A lone tryptophan near the start of the chain marked one edge of the site on this target, a 4a-hydroxytetrahydrobiopterin dehydratase from Haptophyta. The rest was a patchwork of loops and helices, faced by a 79-residue helical minibinder.

Target sequence: MPALPRWQLSEDNKLIRTRFVARDWAAAMRFFNGVSAIAEAEGHHPDLHLTNFREVSVELSTHAIGGLSLPDLVLAAKIDAIDVPLSAKWLKSPEGQPYASTPKTACPAAAD

Starting binder: SLEAMKELIEELREAKEKGELTPDLRMQFAVENRLVVLYLQYFKGEISEKEYESYRKELEAMKKELERRKKEKEKKKKQ

Computed backbone of the complex, before any changes:
Amino acid sequence: MPALPRWQLSEDNKLIRTRFVARDWAAAMRFFNGVSAIAEAEGHHPDLHLTNFREVSVELSTHAIGGLSLPDLVLAAKIDAIDVPLSAKWLKSPEGQPYASTPKTACPAAAD
Amino acid sequence: SLEAMKELIEELREAKEKGELTPDLRMQFAVENRLVVLYLQYFKGEISEKEYESYRKELEAMKKELERRKKEKEKKKKQ
Repeated sequence: MPALPRWQLSEDNKLIRTRFVARDWAAAMRFFNGVSAIAEAEGHHPDLHLTNFREVSVELSTHAIGGLSLPDLVLAAKIDAIDVPLSAKWLKSPEGQPYASTPKTACPAAAD
Repeated sequence: SLEAMKELIEELREAKEKGELTPDLRMQFAVENRLVVLYLQYFKGEISEKEYESYRKELEAMKKELERRKKEKEKKKKQ
């Protein structure tokens, strides 16, 4: 099972969440299209949020059970493999540390 | 196994729609949910490797017992 350093477990243990600031609107939209393809292939669909034109949040849980299951972790790992350009300013911030500490090339290689 | 888990989720969805959700089926999902949470707590550093392995083994034993009970119910229905 993957480590998922970019994802945080909710306080009620019912979902995992990741958040990042994309470089721009186009990067955010390409990310969502990538997620869409994965979700359709897996038959498992996350909650997607876009605010302030490039602030992205993804939430994963298994609605049928009201909590987390293995498909949530699998989808999180596949979503982590999507190459998305991120805001350099955000990567320097404390909130960006989970993404800054997982180098872009290492992230795709680790998924292999 | 991911495939086995997807099949179990579909079984749960059908049982809920039919109003046939049993205590054993609820427990199967509770155990699976707890295994996922336990894994994440381990990788976040919230519990040690020894704690993780101990809890995981107990949950896996519960999972095996629930699968055994489900198998026994299937045998009784065929008789």

All structures and rankings here were computer predictions, and none came from an experiment. Each mutant was built on the best design so far, the incumbent, and compared with it. Changed residues always belong to the binder, and the residues they touched to the target.

The first mutant changed Leu40 to Val in the binder's second helix, where leucine lay against target Leu73. It ranked level with the incumbent and was set aside. Valine reached both Leu73 and Leu9, so a smaller hydrophobic residue apparently sufficed.

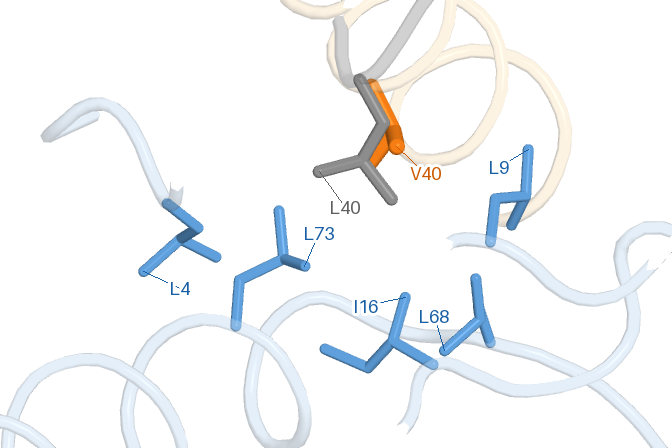
Leu40 to Val near target Leu9 and Leu73, with the old side chain gray, the new one orange and the target blue. Here and below, any dashes link polar atoms that lie close in one sampled model; a bond that most other predictions lack is treated as absent in the text.

In the first helix, Met5, which rested on target Pro71, was changed to Arg. This mutant ranked lower. Arginine touched Leu70 instead, and its long, charged side chain probably suited this nonpolar patch poorly.

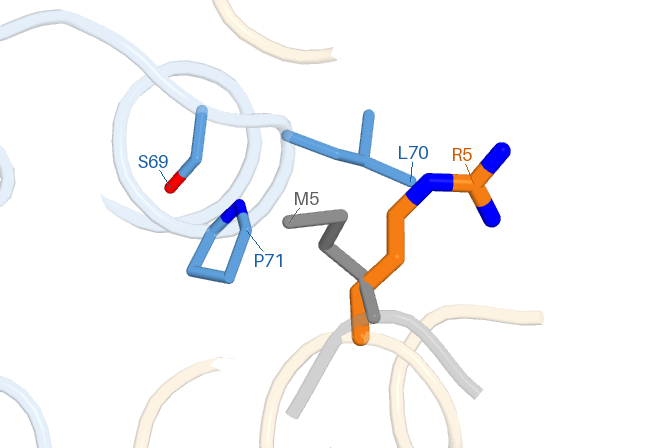
Met5 to Arg beside target Ser69, Leu70 and Pro71.

Next came Ile9 to Asn, Val37 to Thr and Tyr39 to Gln together. Ile9 had touched target Thr62 and Pro71, and Val37 had touched Asn13. Tyr39 had hydrogen-bonded to the backbone of Met1, Pro2 and Ala3 and leaned on Leu73. The mutant ranked far lower. No reliable binding arrangement emerged, perhaps because so much nonpolar surface was lost, but no single change could be blamed.

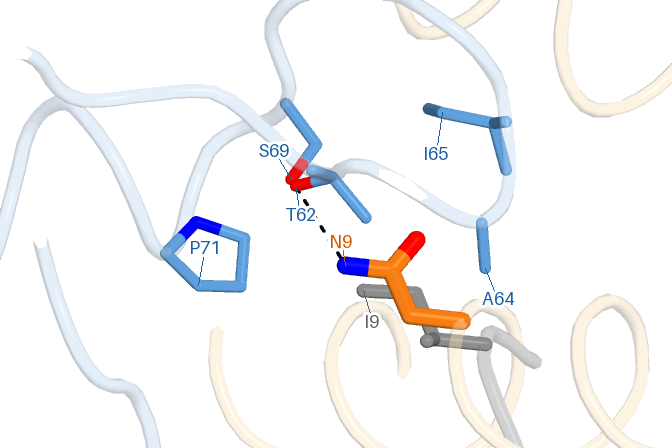
Ile9 to Asn near target Thr62 and Pro71.

Ile9 to Thr altered only the side chain that met target Thr62 and Pro71. The design ranked lower. Threonine scarcely reached either, and binder Lys6 lost its hydrogen bond to the backbone of target Glu42. Though branched like isoleucine, threonine was probably too short and polar.

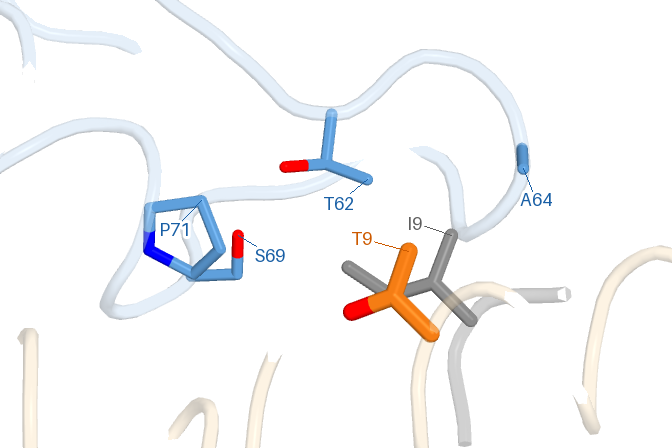
Ile9 to Thr facing target Thr62 and Pro71.

Another mutant combined Ile9 to Met, Val36 to Leu and Tyr39 to Gln. Besides the Thr62 and Pro71 contacts of Ile9 and the N-terminal contacts of Tyr39, this involved Val36's seat on target Leu68, Ser69 and Leu73. It ranked far below the incumbent. Again the complex could not be modelled with confidence, leaving the cause unresolved.

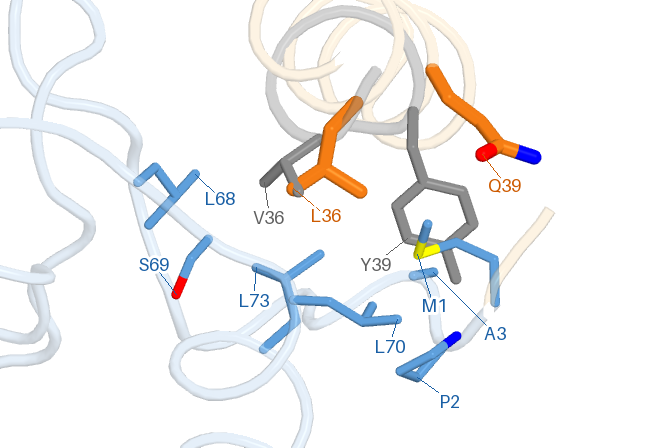
Val36 to Leu and Tyr39 to Gln near target Met1, Pro2, Leu68 and Leu73.

Leu12 to Ala shortened a side chain that lay on target Ala64 and Ile65. This mutant ranked far higher and became the incumbent. Alanine kept only Ala64, but binder Lys16 gained a hydrogen bond to the backbone of target His63, and binder Asn33 gained one to that of target Asn13. Removing bulk may have let the helices settle against the loops.

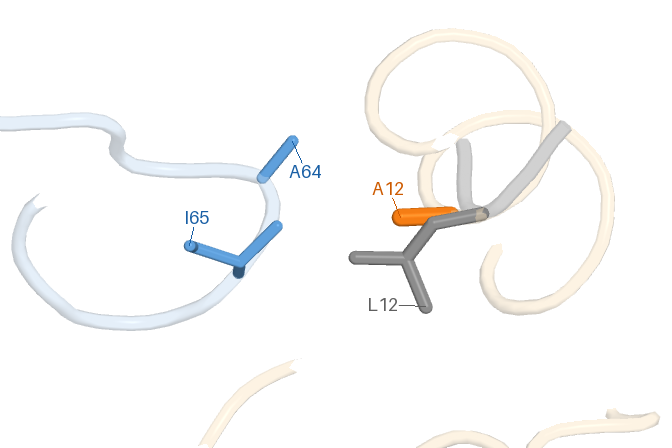
Leu12 to Ala beside target Ala64 and Ile65.

Met5, now touching target Ser69 and Pro71, was changed to Ser. The result ranked higher and was carried forward. Serine kept Pro71, while binder Glu32 newly met target Ile65 and Ser69 and hydrogen-bonded to the backbone of Leu70. The small side chain plausibly made room for Glu32, as neither methionine nor arginine would.

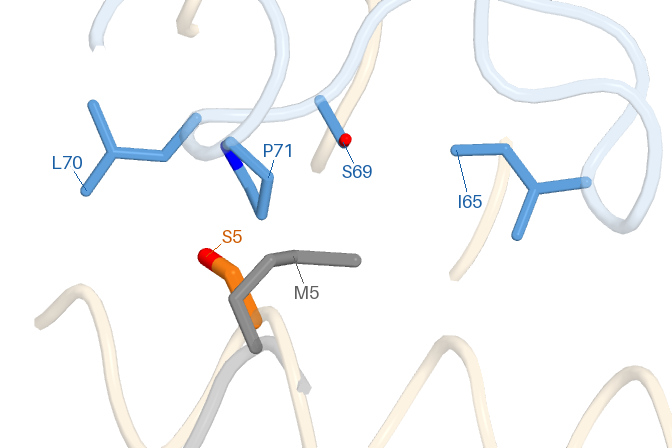
Met5 to Ser near target Ile65, Ser69, Leu70 and Pro71.

Asn33 to Arg replaced a residue that hydrogen-bonded to the backbone of target Asn13 and Leu68 and touched Gly67. The ranking hardly moved, and the incumbent stayed. Arginine lay along Ile65, Gly66 and Gly67 and bonded to the Ile65 backbone, apparently an even trade.

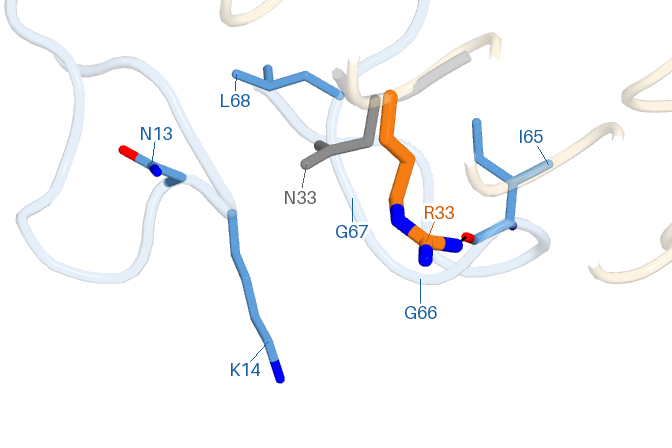
Asn33 to Arg near target Asn13 and the stretch from Ile65 to Leu68.

Ile9, still against target Thr62 and Pro71, was then changed to His. That design ranked far lower. Histidine held Thr62 but lost Pro71, suggesting that a flat, polar ring could not stand in for a branched hydrocarbon.

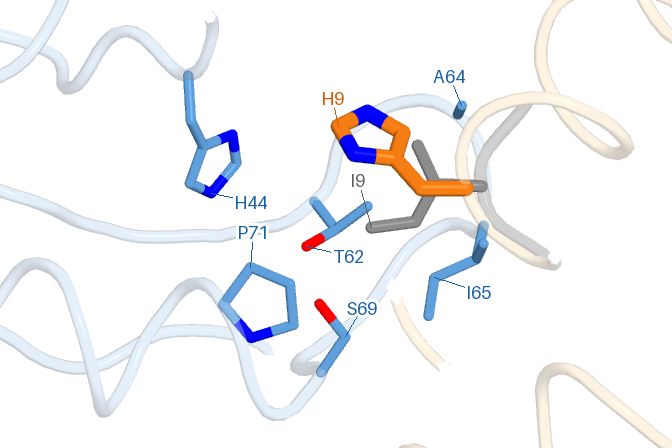
Ile9 to His near target Thr62 and Pro71.

Lys16 to Arg exchanged the basic residue that bonded to the backbone of target His63 and Ala64. Mutant and incumbent ranked about equally, so lysine remained. Arginine kept only the Ala64 bond, so the His63 bond seemed dispensable.

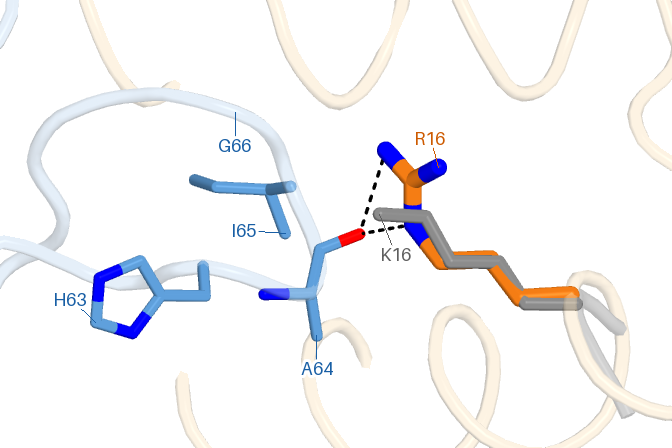
Lys16 to Arg beside target His63 and Ala64.

The next mutant carried Leu2 to Thr, Phe29 to Met and Val37 to His. Leu2 had covered target Leu70, Pro71 and Val74, Phe29 had touched Ile65, and Val37 had touched Leu9 and Asn13. It ranked far lower. Threonine retained only Leu70, methionine kept Ile65, and histidine bonded to Asn13 but left Leu9. Lost hydrophobic packing was a plausible cause, though the changes were not separated.

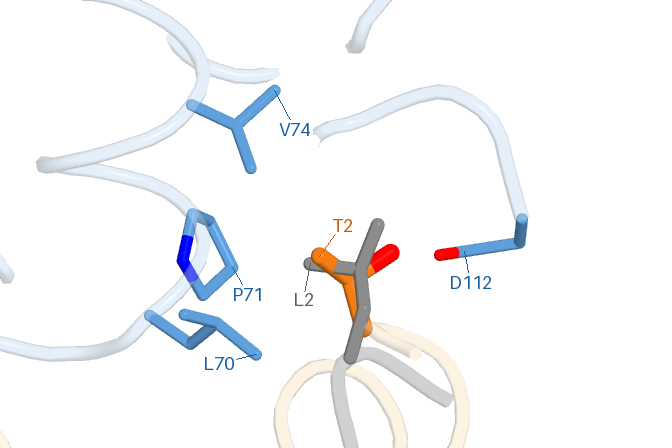
Leu2 to Thr near target Leu70, Pro71 and Val74.

Phe29 to Lys put a charged residue in place of the ring on target Ile65. It ranked much the same and was not kept. Lysine still lay on Ile65 and bonded to the Ala64 backbone, while binder Lys16 lost its hold on that region. An aromatic ring seemed unnecessary here.

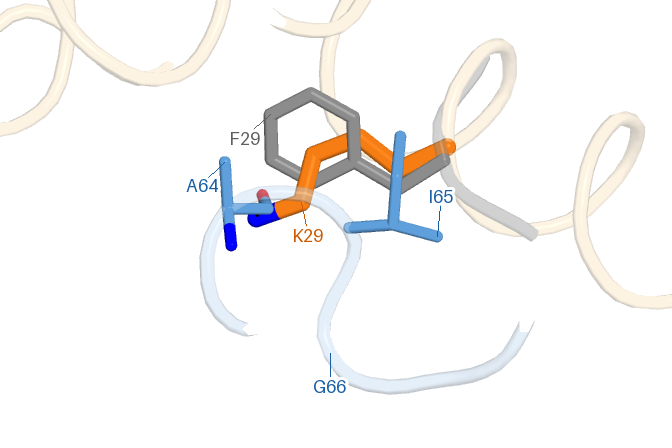
Phe29 to Lys beside target Ala64 and Ile65.

Ile9 to Gly, Glu32 to Lys and Lys44 to Asn arrived together. Ile9 had met target Thr62 and Pro71, Glu32 had met Ile65, Ser69 and Leu70, and Lys44 had bonded to the Trp7 backbone. The combination ranked far lower. All three replacements merely grazed the target, so the loss may have been shared among them.

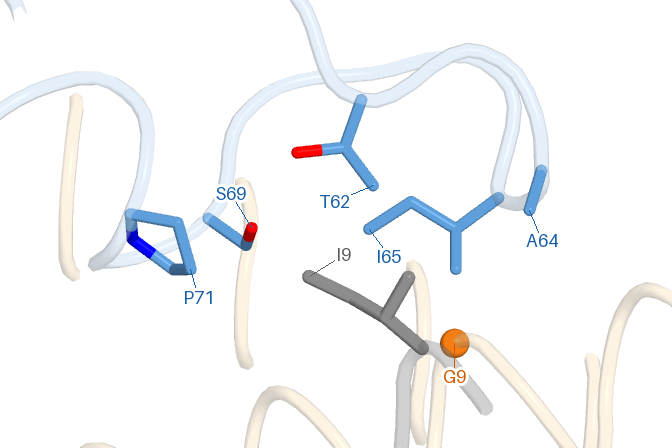
Ile9 to Gly near target Thr62, Ala64, Ile65 and Pro71.

Phe29 to Met, Asn33 to Arg and Lys44 to Tyr were then combined. The old residues had engaged, respectively, target Ile65, the backbone of Asn13 and Leu68, and the backbone of Trp7. Ranking higher, this mutant took over as incumbent. Methionine kept Ile65, and arginine again followed Ile65 to Gly67. Tyrosine lay against Trp7 and bonded to the backbone of Leu4 and Trp7. Its ring offered an attractive explanation, since the arginine alone had made little difference, but the tyrosine was never tried by itself.

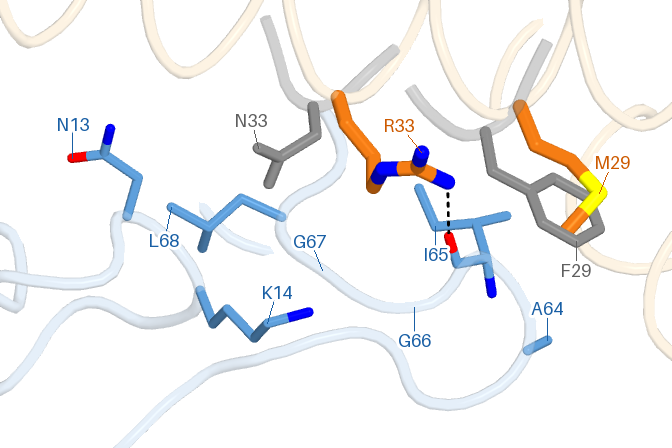
Asn33 to Arg and Phe29 to Met near target Ile65, Gly66 and Gly67.

Leu40 to Ile reshaped the side chain that now touched target Leu9 and Leu73. The mutant ranked lower. Isoleucine kept both partners, and valine had been tolerated earlier, so the contacts did not explain the drop.

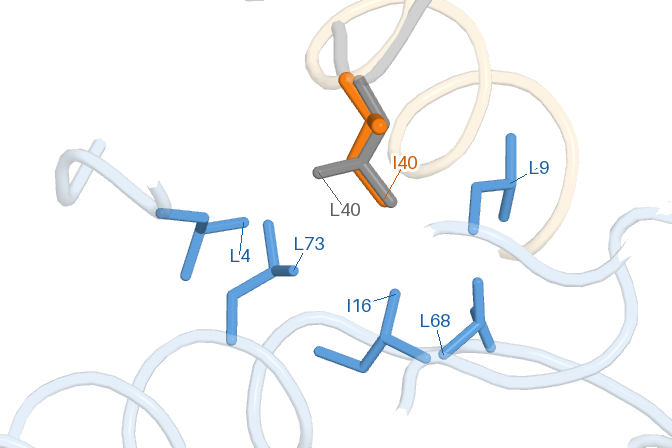
Leu40 to Ile near target Leu9 and Leu73.

A further mutant joined Met29 to Gln, Glu32 to Ala and Val37 to Ala. Met29 had touched target Ile65, Glu32 had engaged Ile65, Ser69 and the Leu70 backbone, and Val37 had touched Asn13. It ranked below the incumbent. Glutamine preserved the Ile65 contact, but both alanines fell nearly out of reach, which may have accounted for the decline.

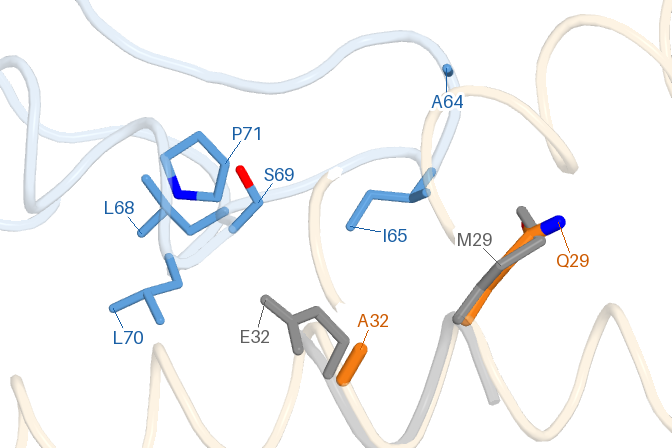
Glu32 to Ala and Met29 to Gln near target Ile65, Ser69 and Leu70.

Phe43 to Arg replaced a ring spread over target Ala3, Leu4 and Pro5. The ranking was essentially unchanged, and phenylalanine stayed. Arginine touched only Ala3, so this packing at the rim appeared to matter little.

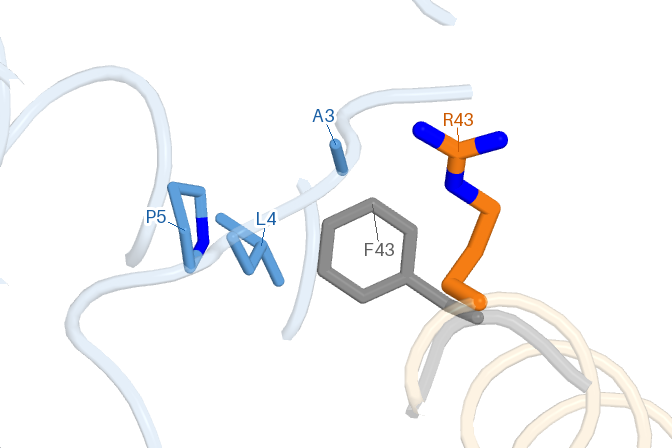
Phe43 to Arg beside target Ala3, Leu4 and Pro5.

The best design therefore carried Met5 to Ser, Leu12 to Ala, Phe29 to Met, Asn33 to Arg and Lys44 to Tyr. It ranked far higher than the start, with a confidently predicted interface.

Final binder: SLEASKELIEEAREAKEKGELTPDLRMQMAVERRLVVLYLQYFYGEISEKEYESYRKELEAMKKELERRKKEKEKKKKQ

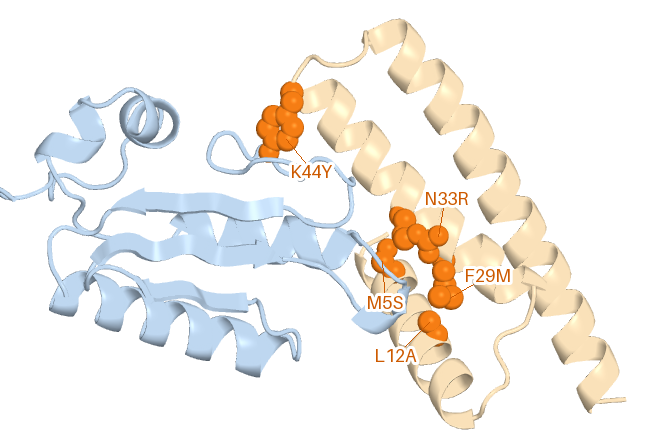
The final complex, with the target pale blue, the binder pale orange and the side chains that differ from the start as orange spheres.

The predictions favored a hydrophobic center, with binder Ile9 against target Thr62 and Pro71 and binder Leu40 against target Leu9 and Leu73. Binder Leu2, Val36, Val37 and Tyr39 completed the packing, though these were changed only in combinations. Small side chains were preferred at binder positions 5 and 12. Around this center, the favored design reached exposed target backbone through Lys16, Glu32, Arg33, Tyr39 and Tyr44, the last also resting on target Trp7. Binder positions 16, 29, 33 and 43 each tolerated a substitution. The predictions argued against polar replacements for Ile9, arginine at position 5, leucine's bulk at 12 and isoleucine at 40.